Tuning a minibinder against a YbaK domain protein

The starting design is a 77-residue minibinder that rests its beta strands against helices and loops of its target, a YbaK/aminoacyl-tRNA synthetase-associated domain-containing protein. Every structure and outcome here comes from computation, and none from the bench.

Target sequence: MDNCESKLKKYISEHNIRAEHLRFEKSLHSVQELLRVTGLPLEEITKTIIFTGGDNGERTHEMRQSAVAAMIPAMFRVSASRLKEAVGFDVEIAMPKEALERTGYPVGGMPCFGYDAMLIVDPKVLDREYVYTGGGSEFSIIKMATSEILKFSPIIKRVTGKKSN

Starting binder: SSWEPEGPDSRAWRDGNVTFFYVIDEDDETGELTVYIFRKRRNPRTGNSSNELLRRARVADRAEAFRLADRVRRAAQ

Co-folded model of the target and the binder:
């Protein structure tokens, strides 16, 4: 059991989050591998990408301290320009080590909750009643209702760009 | 109260602890527009908020999105 997986499952329990944690024996390190291993519909798969305020030095104290979590359908990429427009400041994708430090969860297993971040949800995520998101490790995902995600009161704005290959 | 801009494709109507808002998504390939219409409720004791999706619909243009959002708001108030 991954320590991050255990942390996330504890968070779910302690906060009464309605989410189903699913663990697999094989790594889900890419969307293609996830689809192959799980057989799940691509249109229900989401990813959460961590961004920061776009400056290694301090722009403002608050912006440098806050992570930005962009939740999108897995078939898309985040548009940095749309994300900047949505949050009101320059952003850059967090390097894997920084994403882990800021959220407590690894890239490849990033959930849409369980850490302090500004959560932005692309409206396309809401095209489905249920979605899958990172489960705390490359071996796990969470199934949850999109209505449950809305209870976190995320910012809802278009932040998707081009489709992924 | 009135619909105020929140960004290029979003407007909000604030009424105390309830906010109605909508977001328009334009498909990059087809140009098709989808409007998503929400009700946000703020708990005044805790400051916590939650969203509910009231309506998701394809629309022909941004004016139709606005008219639908306003109709949904009136029905839900």
């Amino acid at each position: 059991m991954d320590n991050c997986e255990s942390k996330l499952k504890k968070y779910i329990s302690e906060h009464n989050i309605r989410a189903e944690h699913l663990r697999f024996e094989k790594s889900l390190h890419s969307v293609q591998e996830l689809l192959r291993v799980t057989g799940l519909p691509l249109e229900e798969i989401t990813k959460t990408i961590i961004f920061t305020g776009g400056d290694n030095g301090e722009r403002t104290h608050e912006m440098r301290q806050s992570a930005v979590a962009a939740m999108i359908p897995a078939m898309f990429r985040v548009s940095a320009s749309r994300l900047k427009e949505a949050v009101g400041f320059d952003v850059e994708i967090a390097m894997p080590k920084e994403a882990l430090e800021r959220t407590g969860y690894p890239v490849g297993g990033m959930p849409c909750f369980g850490y302090d971040a500004m959560l932005i949800v692309d409206p396309k995520v809401l095209d489905r009643e249920y979605v899958y998101t990172g489960g705390g490790s490359e071996f796990s995902i969470i199934k949850m209702a999109t209505s449950e995600i809305l209870k976190f009161s995320p910012i809802i704005k278009r932040v998707t760009g081009k489709k992924s290959n | 109260s009135s619909w105020e801009p929140e960004g290029p494709d979003s407007r909000a109507w604030r009424d105390g602890n309830v906010t109605f808002f909508y977001v328009i998504d334009e498909d990059d390939e087809t140009g098709e527009l989808t409007v998503y219409i929400f009700r946000k409720r703020r708990n005044p004791r805790t400051g916590n908020s939650s969203n509910e999706l009231l309506r998701r619909a394809r629309v022909a243009d941004r004016a139709e999105a606005f008219r639908l959002a306003d109709r949904v708001r009136r029905a839900a108030q």

The binder's F21, V23, Y36 and F38 cover a hydrophobic patch formed by target P123, L126, L150 and I156. Polar contacts surround it. Target D127 takes a hydrogen bond from binder Y36 and a salt bridge from binder R56, while the binder's D25 pairs with target K124 and R158, and its D28 with target R82 and R158. Backbone hydrogen bonds link binder E6, E26 and N51 to target K157, R158 and L150, respectively.

Each mutant is built on and compared with the baseline, the best design so far. Mutations always refer to the binder.

Mutant 1. Introduced into the binder, E29->S + Y36->E gives a predicted affinity that is severely compromised. The tyrosine lies against target P123 and L126 and bonds to D127, whereas glutamate finds no lasting partner, and the binder docks differently. Position 29 only grazes the target either way, so the likelier cause is trading an aromatic ring for a negative charge beside hydrophobic residues and an aspartate.

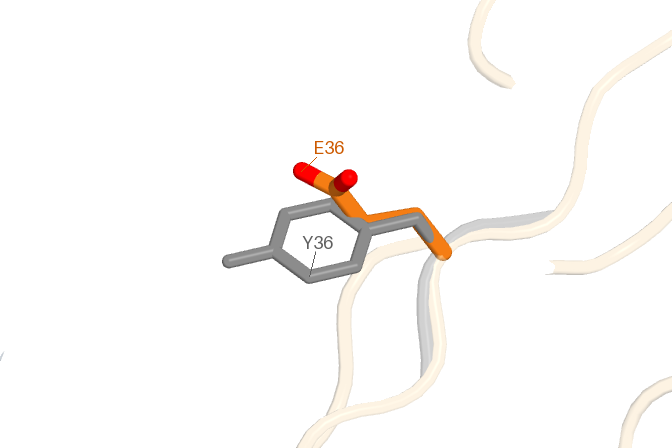
Y36->E, with the old binder laid onto the new pose, shows the old side chain in gray and the new in orange; target residues, blue in other close-ups, are too distant to draw. Here and below, any dashes link polar atoms that lie close in one sampled model; some don't hold up in repeat predictions, and the text doesn't count them.

Mutant 2. With P8->A + E29->R under evaluation, the result is predicted to bind about as tightly as the baseline, which stays. Alanine gives up the proline's contact with target E85, and arginine brings a positive charge near target K163. Both sound unhelpful, which suggests that these loop positions contribute little.

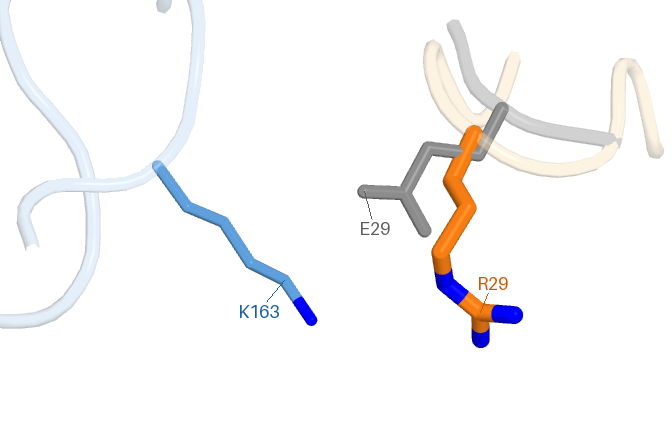
E29->R is shown with target K163.

Mutant 3. My read on F38->Y + K40->N is a large predicted loss in affinity. The mutant cannot be placed reliably on the target, so only the old contacts offer clues. Binder F38 nestles among target L126, L150 and I156, while binder K40 merely brushes target S153. Burying a tyrosine hydroxyl in that greasy patch may be the problem.

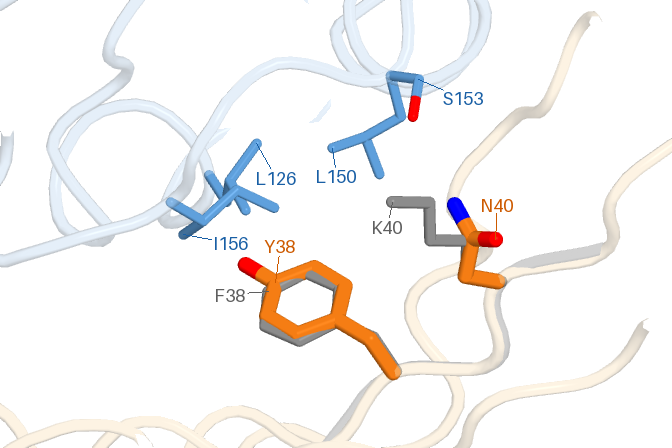
F38->Y + K40->N, laid onto the earlier pose, is shown with target L126, L150, S153 and I156.

Mutant 4. Within the binding region, S50->A + N51->T is predicted to favor binding, and this mutant becomes the baseline. Position 50 exchanges contact with target K151 for a backbone hydrogen bond to target S153, which binder S49 now bonds to as well. Threonine still leans on target L150, though without the asparagine's backbone bond in this model. Threonine suits beta strands, so the pair may help this strand settle against the target.

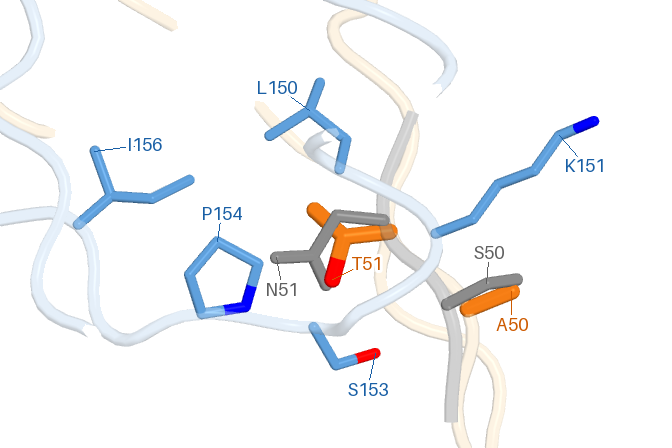
S50->A + N51->T is shown with target L150, K151, S153, P154 and I156.

Mutant 5. In the E29->D + R56->H mutant, modelled recognition of the target is far poorer than in the baseline. Either acid at position 29 forms a salt bridge with target K163 here. Histidine, shorter than arginine and mostly uncharged, loses the bridge to target D127, which is probably the main cost. Binder E6 and P8 also let go of target K157 and E85.

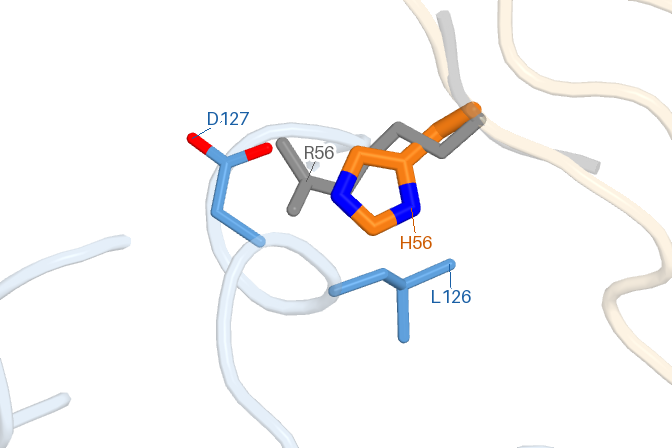
R56->H appears beside target L126 and D127.

Mutant 6. P8->I + E26->M yields a binder expected to grip the target about as firmly as the baseline, and it is not kept. Isoleucine only skims target E85, while methionine preserves the backbone hydrogen bond to target R158. A bond made through the backbone can survive a very different side chain.

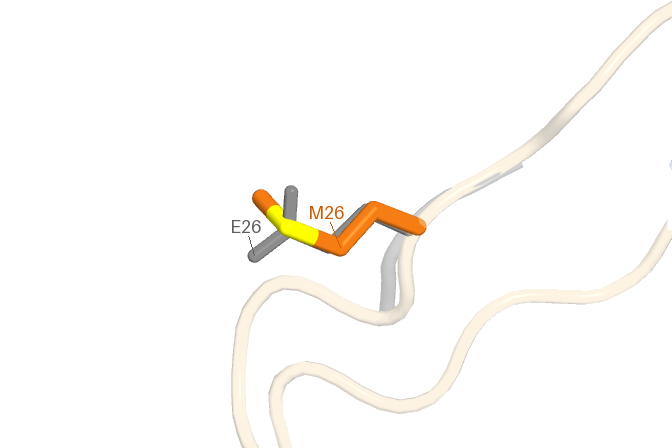
E26->M is shown with no target residue near enough to draw.

Mutant 7. Introducing K40->Q + F66->H improves the predicted affinity, and both mutations carry forward. Glutamine, like lysine, makes only glancing contact with target S153, and position 66, in the binder's helix, has no consistent target partner before or after. The contacts do not explain this gain.

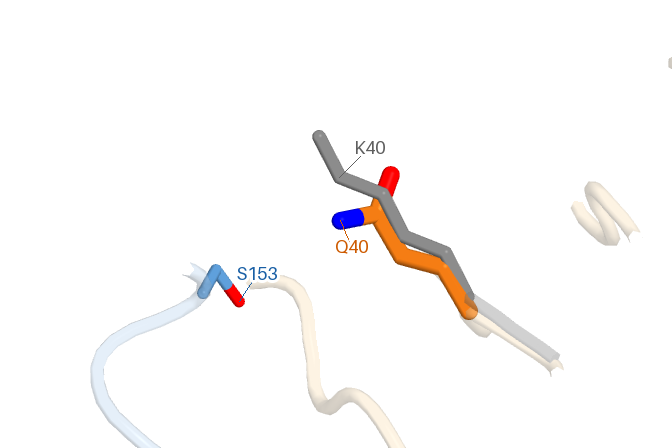
K40->Q appears beside target S153.

Mutant 8. Next comes E6->S + Q40->E, and the result is computed to be about as tight a binder as the baseline, which stands. Serine retains the backbone hydrogen bond to target K157, and position 40 still just brushes target S153. Neither contact appears to depend on charge.

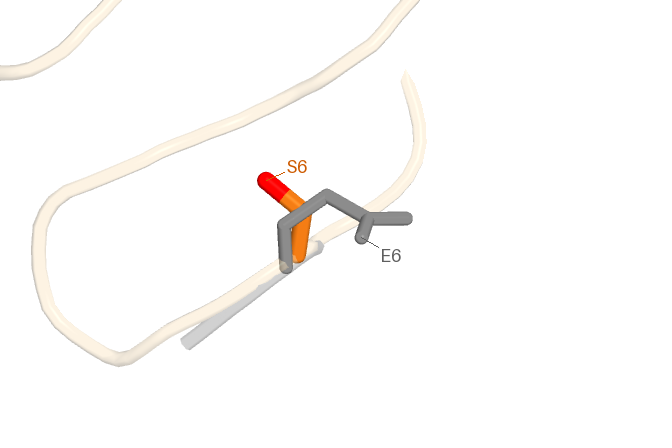
E6->S is shown with no target residue within drawing distance.

Mutant 9. My read on P5->N + F38->L + D61->S is a predicted gain in affinity, making this the new baseline. Positions 5 and 61 have no stable hold on the target in either form. Leucine keeps the phenylalanine's contact with target L150 but gives up L126 and I156, and binder L53 now meets target L126. A smaller hydrophobic side chain may let the surfaces fit more comfortably, although its effect cannot be separated from the other mutations.

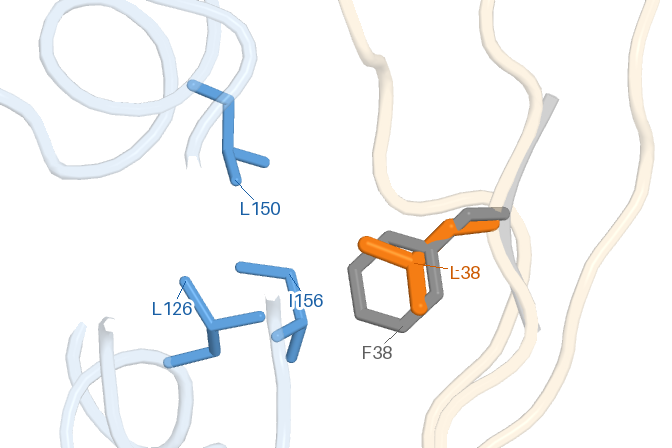
F38->L is shown with target L126, L150 and I156.

Mutant 10. Within the binding region, E6->G + D25->P is predicted to disfavor binding. Proline touches target P123 and R158 but cannot replace the aspartate's salt bridges to K124 and R158. With glycine, the backbone bond to target K157 disappears, and binder V23 also moves from target I156 to P123. Glycine and proline both tend to unsettle strands, so backbone shape and lost charge may share the blame.

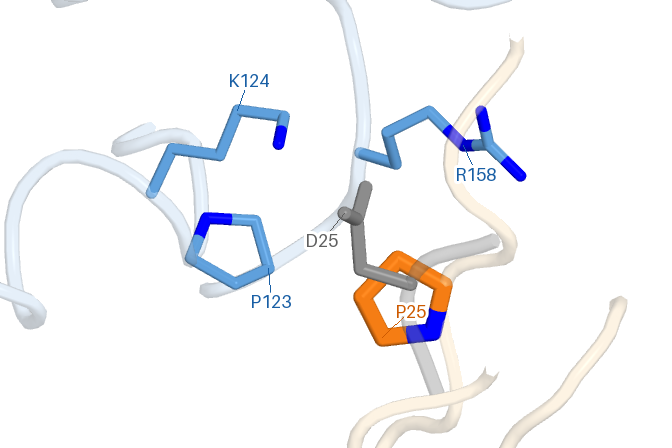
D25->P appears with target P123, K124 and R158.

Mutant 11. In the S10->E + V23->A + Y36->V mutant, predicted recognition falls far below the baseline's. Valine at 36 reaches target L126 but loses P123 and the hydrogen bond to D127, alanine at 23 meets target P123 instead of I156, and the binder shifts position. The new glutamate gains a salt bridge to target R158, apparently too little to offset shrinking the central side chains.

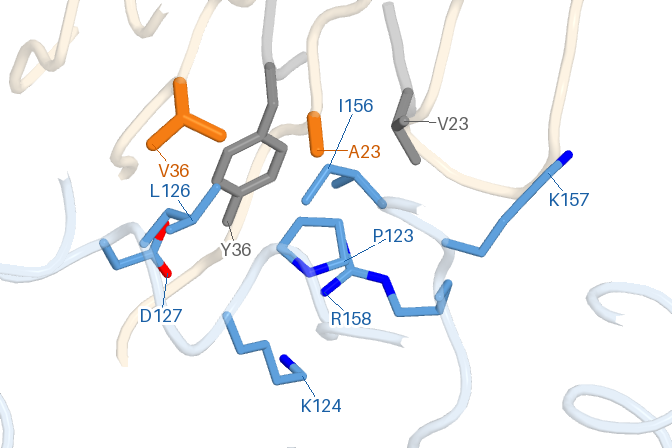
V23->A + Y36->V is shown with target residues including P123, L126, D127 and I156.

Mutant 12. D25->Q + R56->N yields a binder modelled to grip the target much less firmly than the baseline. Glutamine turns the aspartate's like-charge encounter with target D122 into a hydrogen bond, but forfeits the salt bridges to K124 and R158. Asparagine scarcely reaches target D127. Neutral amides seem poor substitutes for these charges, though the cost cannot be divided between them.

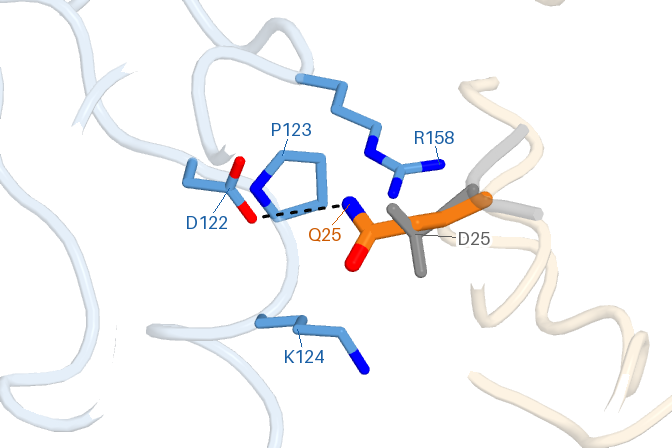
D25->Q appears with target D122, P123, K124 and R158.

Mutant 13. Introduced together, V23->Y + D25->S gives a sharply reduced predicted affinity. No dependable docking arrangement emerges. Tyrosine may be too bulky for the space where valine meets target I156, and serine lacks the charge that pairs with target K124 and R158. Either or both could be responsible.

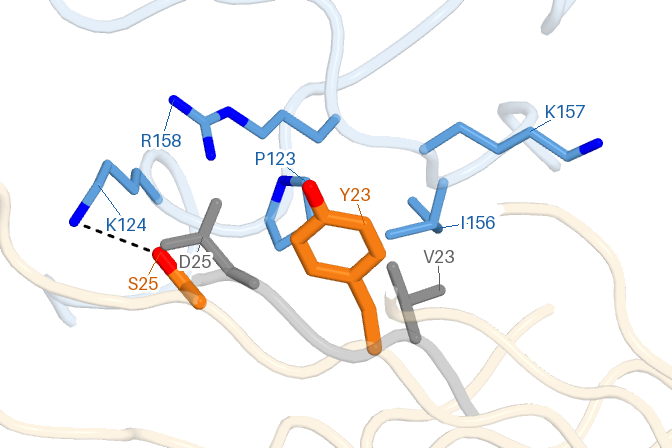
V23->Y + D25->S is shown with target P123, K124, I156, K157 and R158.

Mutant 14. When F21->N + T51->I is evaluated, predicted binding is about as tight as before, so the baseline stays. Asparagine drops the phenylalanine's contact with target I156, while binder L38 switches from target L150 to I156. Isoleucine lacks the backbone bond to target L150 that threonine makes in the current baseline, but spreads across L150, S153 and P154. The rearranged packing may balance the losses.

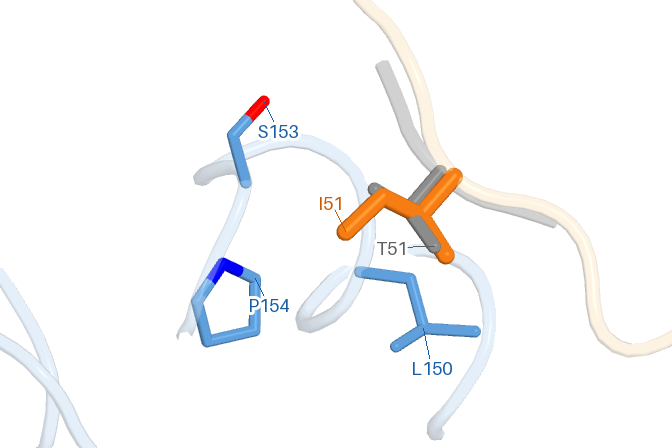
T51->I appears with target L150, S153 and P154.

Mutant 15. My read on S10->T + D28->E is probably no real difference in computed affinity, and neither is kept. Position 10 remains at the fringe of target K157, and glutamate preserves the salt bridges to target R82 and R158. This binder loop seems to accept either length of acid.

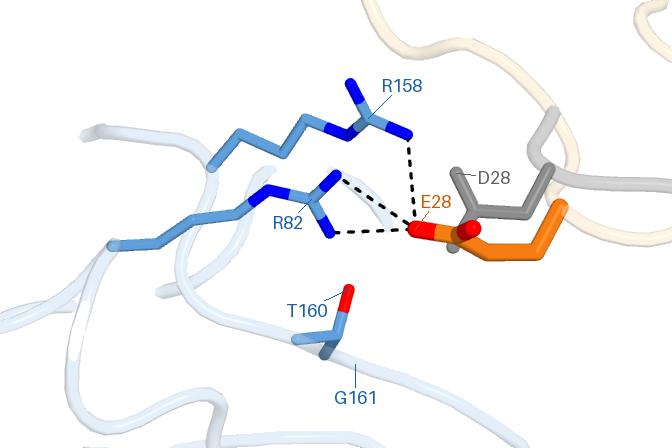
D28->E is shown with target R82, R158, T160 and G161.

Mutant 16. Within the binding region, E26->D + T51->F is predicted to strongly disfavor binding. Yet aspartate adds a salt bridge to target R158, and phenylalanine extends beyond target L150 to S153, P154 and I156, while binder F21 loses its hold on I156. The ring might crowd a site that tolerates isoleucine, but the contacts do not clearly explain so large a loss.

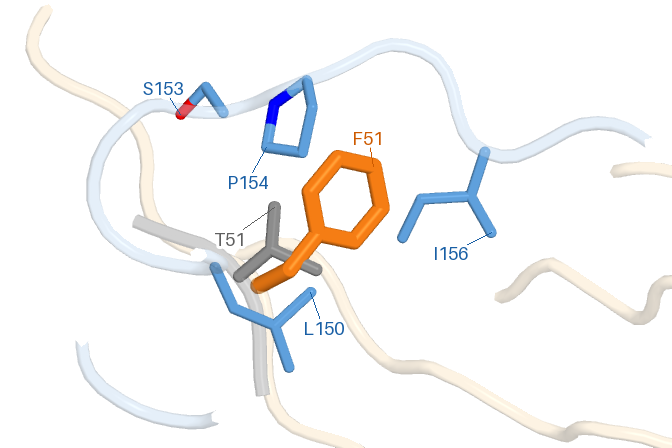
T51->F appears with target L150, S153, P154 and I156.

The best design overall is mutant 9, which carries P5->N + F38->L + K40->Q + S50->A + N51->T + D61->S + F66->H. It is predicted to bind far better than the starting design, with a confidently modelled interface.

Final binder: SSWENEGPDSRAWRDGNVTFFYVIDEDDETGELTVYILRQRRNPRTGNSATELLRRARVASRAEAHRLADRVRRAAQ

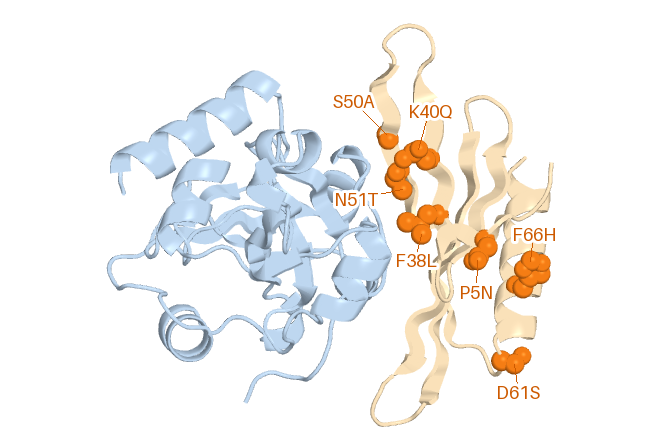
The final complex shows the target in pale blue and the binder in pale orange, with side chains that differ from the start as orange spheres.

Against this target, the predictions favor a snug hydrophobic center ringed by matched charges. The binder's modestly sized V23, L38 and L53 cover target I156, L150 and L126, and its Y36 supplies both a ring for that patch and a hydroxyl for target D127. Small residues at binder positions 49 to 51 go with backbone hydrogen bonds to target S153 and L150. Around the center, the favored design keeps a long positive side chain at 56 for target D127, an aspartate at 25 for target K124 and R158, and either acid at 28 for target R82 and R158. Binder positions 8 and 21 look more forgiving.

Because the mutations come in groups, the warnings are inferences. The predictions argue against replacing binder Y36, removing the charge at 25 or 56, adding a hydroxyl to a ring at 38, or putting a bulky aromatic at 23 or 51.